# Substitutions in a nanobody against a Bosea Rap1a domain protein

The nanobody covered a largely helical surface of the Rap1a immunity protein domain-containing protein from Bosea sp. 124, where tyrosines lay among charged side chains.

Target: MSVFRANTIALYLPLYFLGALVIANDVSAQTLTAGVVMEKMEAGDRYTYVAGIVEGLAHARFVKDNKDTQGRACIYTWFYDDKATLPKIYAAFEKYPGTLPGAVVGALAATKCGV

Starting nanobody: DVQLVESGGGLVQAGGSLRLSCAASGFTVEDYFMYWGRQAPGKGREWVSGIVKNVDVTAYASSVKGRFTISRDNAKNTLYLQMNNLKPEDTALYYCVKRTDTRFLSFYSVNDDDYWGQGTQVTVSS

The two are predicted to dock like this:
Amino acid sequence: MSVFRANTIALYLPLYFLGALVIANDVSAQTLTAGVVMEKMEAGDRYTYVAGIVEGLAHARFVKDNKDTQGRACIYTWFYDDKATLPKIYAAFEKYPGTLPGAVVGALAATKCGV
Amino acid sequence: DVQLVESGGGLVQAGGSLRLSCAASGFTVEDYFMYWGRQAPGKGREWVSGIVKNVDVTAYASSVKGRFTISRDNAKNTLYLQMNNLKPEDTALYYCVKRTDTRFLSFYSVNDDDYWGQGTQVTVSS
Repeated sequence: MSVFRANTIALYLPLYFLGALVIANDVSAQTLTAGVVMEKMEAGDRYTYVAGIVEGLAHARFVKDNKDTQGRACIYTWFYDDKATLPKIYAAFEKYPGTLPGAVVGALAATKCGV
Repeated sequence: DVQLVESGGGLVQAGGSLRLSCAASGFTVEDYFMYWGRQAPGKGREWVSGIVKNVDVTAYASSVKGRFTISRDNAKNTLYLQMNNLKPEDTALYYCVKRTDTRFLSFYSVNDDDYWGQGTQVTVSS
């Protein structure tokens, strides 16, 4: 009985070190977060990057809607034809700098165009 | 009926300035991705500068960054290119271009299938 308890404690110690190791080791890989987009990209590159996200979201919506174009068209109109959209996206990137840009843009598109 | 009429080219000494204008008709300039292209003698068409539809986001080729400024006057339906500190290598026929695609932006390349004006000549002497 006591030998198995010692093994149980030893197992938990490696799990604690693995948890700490995961936190410490993965710091070297830079995630392209909303804050990095705002800090590191020049304005033209930032716009092109965000437009790429929007094109992906629009195509995914078209597929999800079984090739119905209404949701895709809403996303295109929201991004390309509404002057207020880009400032709102950039403000959201500033407000949530640790978040993935696709998640931020996707949430804003869903607010305007549903899912 | 789409028309693009470029003007403001001419002969200028190195270090000088010119402002090109592109009067557009048959469409609203703000609704389209617009750019300036140029073609030097014996060379292909080169993308110079572009402006995003509906917002004031601009981009420049590395060879002109800091010297050229693209702008848009929506009230006059006119696109501009302010060219400062001109160099002999800026000598070219300059075109105002309307992108046909209303969604896809390509800042650093021309498309021969876009709508091109007739061009205005810029000649920079040393």

All structures and outcomes here were computed, and none was checked experimentally. Numbering is sequential along each chain, not by an antibody scheme.

Initially, binder Phe33 lay against target Tyr47 and Tyr80, and binder Arg103 hydrogen-bonded to target Tyr76. Binder Glu30, Lys53 and Lys65 formed salt bridges with target Lys83, Asp81 and Glu42, respectively. Every substitution below is in the binder, and "the parent" means the best design up to that point.

## 1. T102Y/Y108R

For predicted binding, T102Y/Y108R in CDR3 was beneficial. Tyr108 had only grazed target Asp45, whereas the positively charged arginine formed a salt bridge with it. Tyr102 made only light contact, and binder Arg103 gained a bridge to target Glu55. Charge pairing plausibly helped, although neither substitution was tested alone. Both were carried forward.

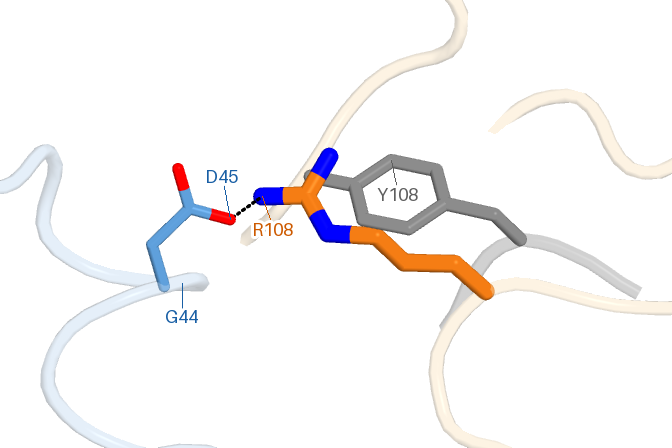
Y108R beside target Gly44 and Asp45, with the old side chain gray, the new one orange and target residues blue. These views use one predicted model apiece and draw its polar contacts as dashes; some don't hold up in repeat predictions, and the text doesn't count them.

## 2. K53W/F104V

With K53W/F104V, predicted affinity worsened sharply. In the parent, CDR2 Lys53 paired with target Asp81, while CDR3 Phe104 covered target Thr48, Ala51 and their neighbors. The variant could not be placed reliably, so blaming the lost charge or the shrunken hydrophobic surface is only an inference.

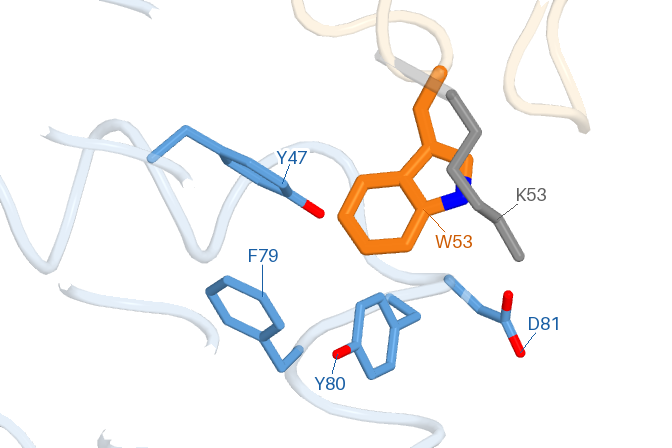
K53W laid onto the parent's pose, near target Tyr47, Tyr80 and Asp81.

## 3. N54Y/R103G

N54Y/R103G weakened modelled affinity. In CDR2, Tyr54 touched target Asp81 and Lys83 but lacked asparagine's hydrogen bond to the target Tyr80 backbone. Gly103, having no side chain, gave up the bridge to target Glu55 and the hydrogen bond to Tyr76. Either loss could have mattered.

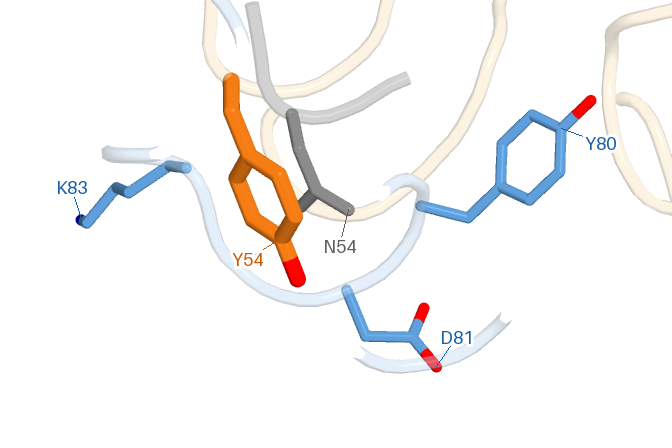
N54Y beside target Tyr80, Asp81 and Lys83.

## 4. V52I/V55Q

The V52I/V55Q variant's expected affinity sank below the parent's. In CDR2, Ile52 still met target Tyr47, while Gln55 traded nonpolar contact with target Leu86 for a hydrogen bond to the Lys83 backbone. That apparently did not offset binder Asn54 losing its hydrogen bond and Arg103 its salt bridge.

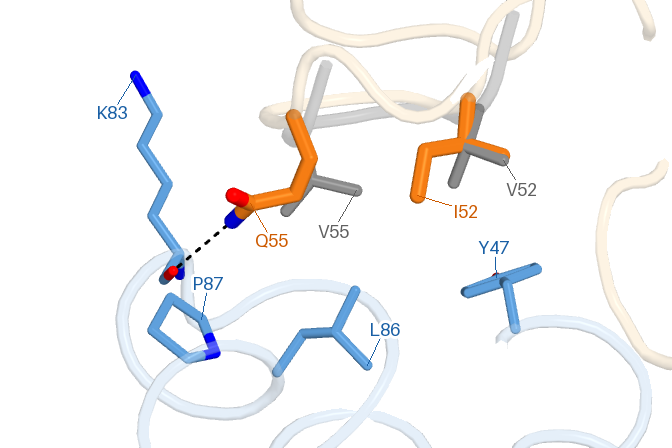
V52I and V55Q with target Tyr47, Lys83, Leu86 and Pro87.

## 5. F33T/V52I

The computed verdict on F33T/V52I was unfavorable. Threonine in CDR1 did not keep the Phe33 ring's contacts with target Tyr47 and Tyr80, although Ile52 stayed against Tyr47. Binder Arg103 also lost its salt bridge. The missing ring is a reasonable suspect, but V52I cannot be cleared.

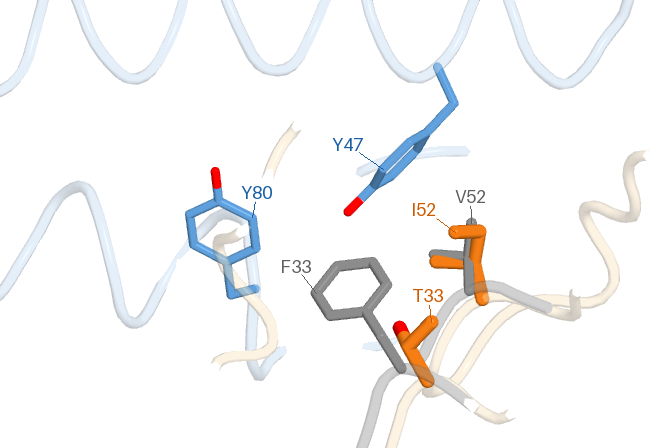
F33T and V52I with target Tyr47 and Tyr80.

## 6. K53Y/V57H

The predicted effect of K53Y/V57H on binding was roughly nil. The pose shifted: Tyr53 left target Tyr80 and Asp81 for Lys83 and Leu86, while CDR2 His57 reached target Tyr90 and hydrogen-bonded to Arg46. These gains may have balanced the lost salt bridges of binder Lys53 and Glu30. The parent was retained.

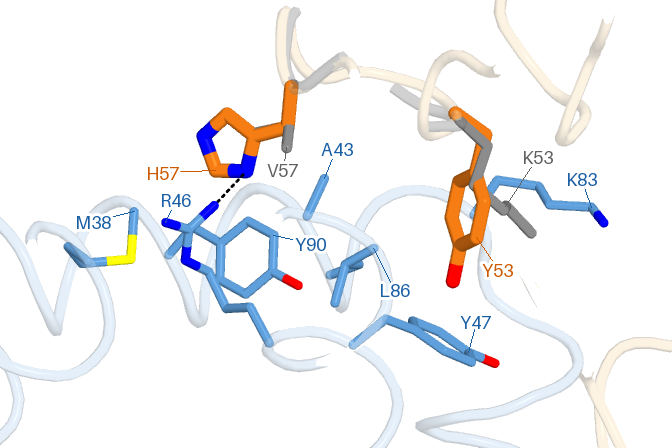
K53Y and V57H near target Arg46, Lys83, Leu86 and Tyr90, with the parent laid onto the new pose.

## 7. N54D/F104D

For modelled binding, N54D/F104D was severely detrimental. No dependable pose emerged. Binder Asn54 had bonded to the target backbone next to Asp81, and Phe104 had touched target Glu55, so the new carboxylates may have been repelled by acidic neighbors.

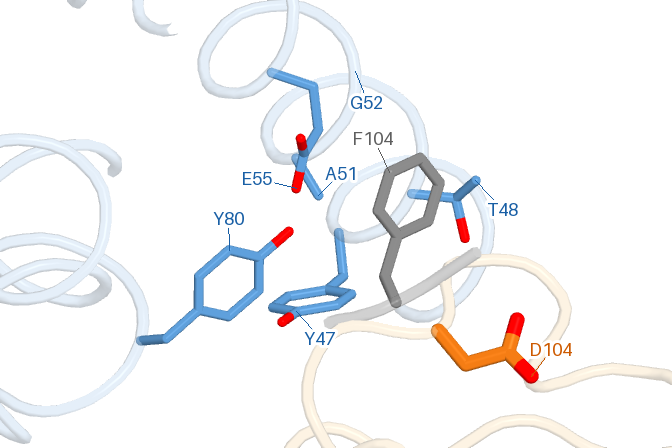
F104D with target Thr48, Ala51, Glu55 and Tyr80.

## 8. R103G/R108F

After R103G/R108F, computed affinity was far worse. Both arginines that had paired with target Glu55 and Asp45 were gone, and the binder's placement became uncertain. This fits a preference for positive charge opposite those acids, without showing each arginine's share.

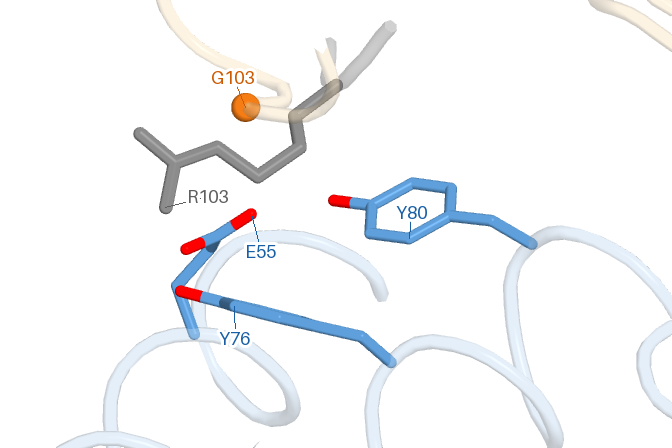
R103G with target Glu55, Tyr76 and Tyr80.

## 9. F33E/F107Y

F33E/F107Y lowered predicted affinity. Glu33 lost the aromatic contacts with target Tyr47 and Tyr80, and CDR3 Tyr107 did not keep even phenylalanine's light touch on target Gly44 and Thr48. A carboxylate was probably a poor replacement for a ring beside those tyrosines.

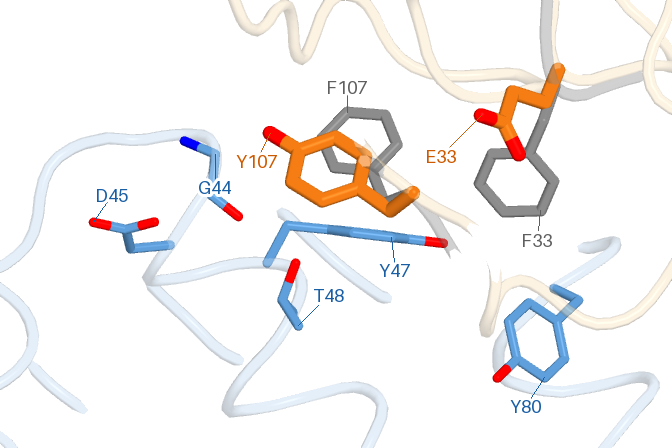
F33E and F107Y with target Gly44, Tyr47, Thr48 and Tyr80.

## 10. N54K/L105P

The N54K/L105P variant's expected affinity rose above the parent's. Lys54 gave up the backbone hydrogen bond but brought positive charge alongside target Asp81, without forming a salt bridge. CDR3 Pro105 met target Tyr47, where leucine had made no lasting contact, and may also have stiffened the loop. Both substitutions were kept.

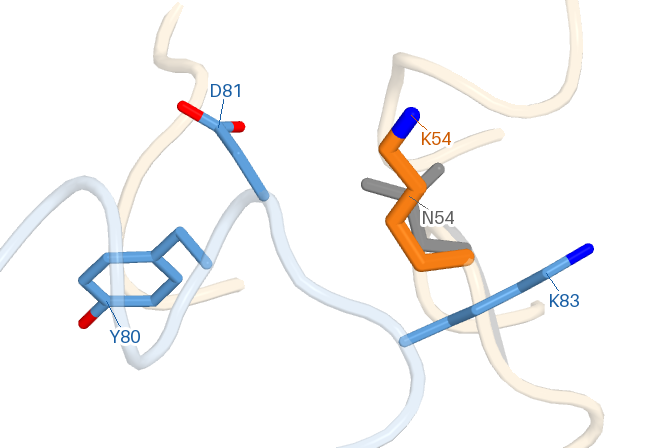
N54K beside target Tyr80, Asp81 and Lys83.

## 11. K53R/R108N

The prediction for K53R/R108N was strongly unfavorable. Arg53 preserved the bridge to target Asp81, but neutral Asn108 merely brushed target Asp45. Binder Lys54 also lost its contacts. The missing charge at 108 is a plausible cause, although the bulkier Arg53 may have disturbed CDR2.

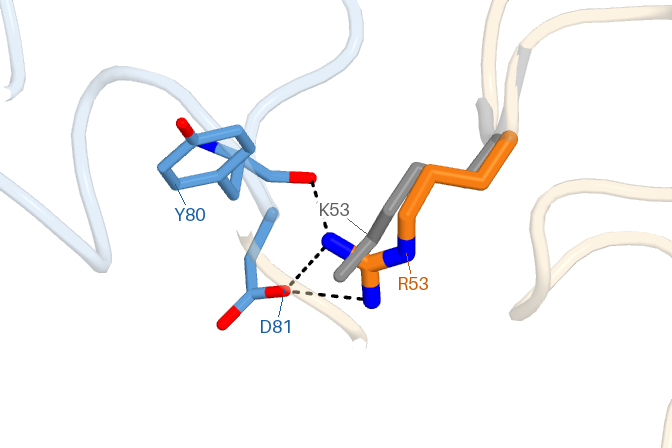
K53R beside target Tyr80 and Asp81.

## 12. D101A/F104H

The modelled effect of D101A/F104H on binding was strongly favorable. The substituted CDR3 residues' own contacts do not explain it: position 101 had no stable contact before or after, and His104 only skimmed target Tyr47 and Tyr80, where phenylalanine had rested against Thr48 and Ala51. However, binder Tyr102 now lay against target Tyr80 and hydrogen-bonded to Asp81, suggesting that the loop had resettled. This variant became the parent.

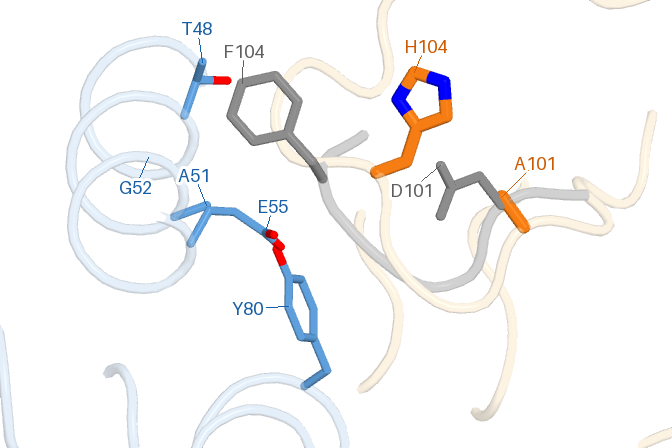
D101A and F104H with target Thr48, Ala51, Glu55 and Tyr80.

## 13. E30D/V57M

For predicted binding, E30D/V57M was highly detrimental. CDR1 Asp30 kept the charge but lost the bridge to target Lys83, probably because it is shorter than glutamate. Met57 exchanged target Tyr47 for Leu86 and Tyr90, while binder Val55 lost its own contact with Leu86.

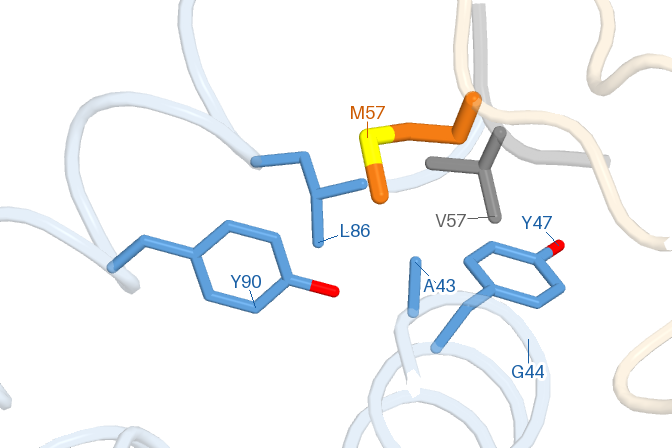
V57M among target Ala43, Tyr47, Leu86 and Tyr90.

## 14. Y102L/F107I

With Y102L/F107I, computed affinity worsened. Leucine could not supply tyrosine's hydrogen bond to target Asp81, and Ile107 only grazed target Gly44 and Thr48, whereas phenylalanine had by now settled against Gly44 and Tyr47. Branched aliphatic side chains seemed to fit less well than the rings.

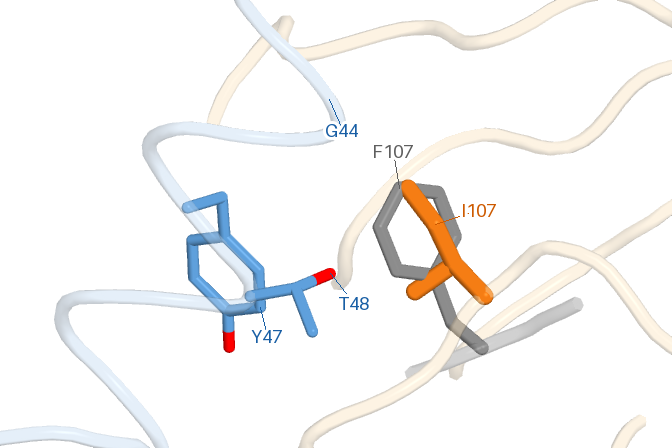
F107I with target Gly44, Tyr47 and Thr48.

## 15. V55W/F107H

V55W/F107H greatly weakened predicted affinity. Trp55 reached target Tyr47 and Pro87 and bonded to the Lys83 backbone, but the more polar His107 made no sustained contact. Binder Arg108 also lost a hydrogen bond to target Thr48. Added contacts may have come at the expense of the existing CDR3 fit.

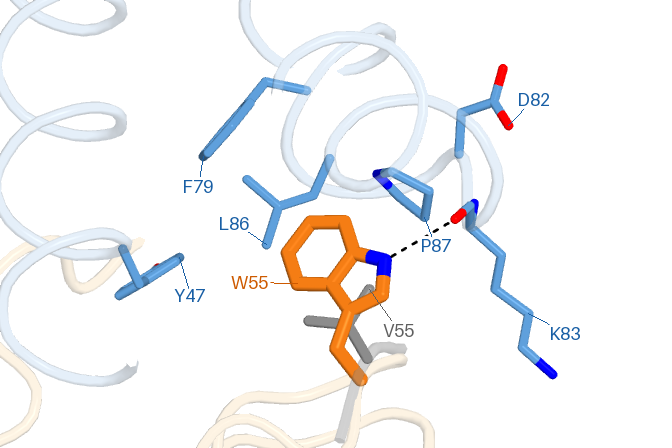
V55W among target Tyr47, Lys83, Leu86 and Pro87.

## 16. K53V/K54M

The K53V/K54M variant's expected affinity fell far below the parent's. Both lysines had contacted target Asp81, Lys53 through a salt bridge. Nonpolar replacements presumably suited this charged patch poorly, but there was no trustworthy pose to confirm it.

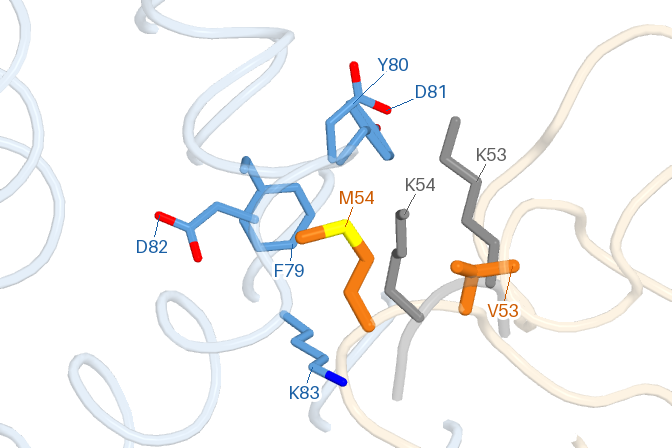
K53V and K54M laid onto the parent's pose, near target Tyr80, Asp81 and Lys83.

## 17. K54Y/P105S

The computed verdict on K54Y/P105S was strongly unfavorable. Tyr54 still touched target Asp81 and Lys83, but without a charge. In the parent, Pro105 lay against target Ala51 and Glu55, its backbone hydrogen-bonded to Thr48; serine kept only the Ala51 contact. Lost charge, a looser loop or both could explain the drop.

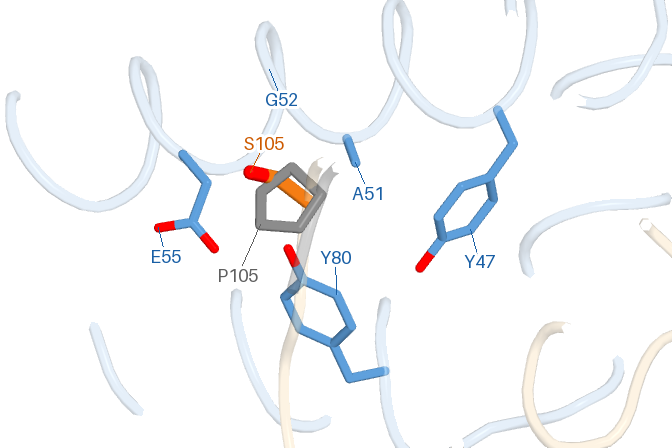
P105S with target Tyr47, Ala51 and Glu55.

## The final design and what the target wants

The best design was variant 12, carrying N54K/D101A/T102Y/F104H/L105P/Y108R. It was predicted to bind far better than the start, with a confidently modelled interface.

Final nanobody: DVQLVESGGGLVQAGGSLRLSCAASGFTVEDYFMYWGRQAPGKGREWVSGIVKKVDVTAYASSVKGRFTISRDNAKNTLYLQMNNLKPEDTALYYCVKRTAYRHPSFRSVNDDDYWGQGTQVTVSS

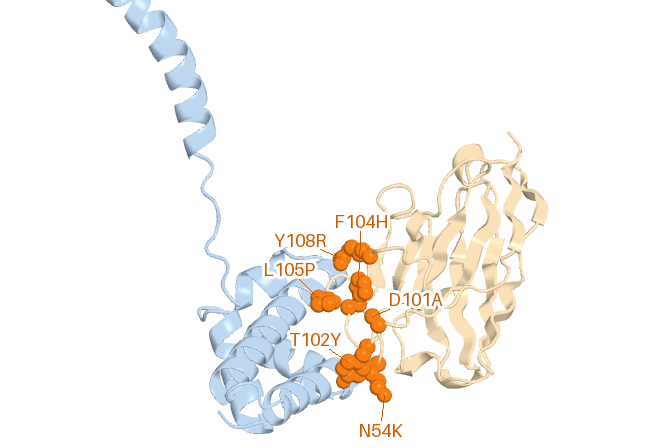
The final complex, with the target pale blue, the binder pale orange and side chains that differ from the start as orange spheres.

The predictions favor complementary charges: binder Lys53 and Lys54 beside target Asp81, Arg103 opposite Glu55, Arg108 opposite Asp45, and Glu30 reaching Lys83. Framework Lys65 also paired with target Glu42 but was never varied. Around the target's Tyr47 and Tyr80, they favor aromatic rings at binder positions 33, 102 and 107, with compact valines at 52, 55 and 57 nearby. In CDR3 they favor Ala101, His104 and Pro105, perhaps partly for loop shape.

Because substitutions came in pairs, these individual preferences remain inferences. The predictions argue against removing the binder's salt bridges without compensation, stripping those rings, placing acids at 54 and 104 together, or enlarging position 55 simply to make more contact.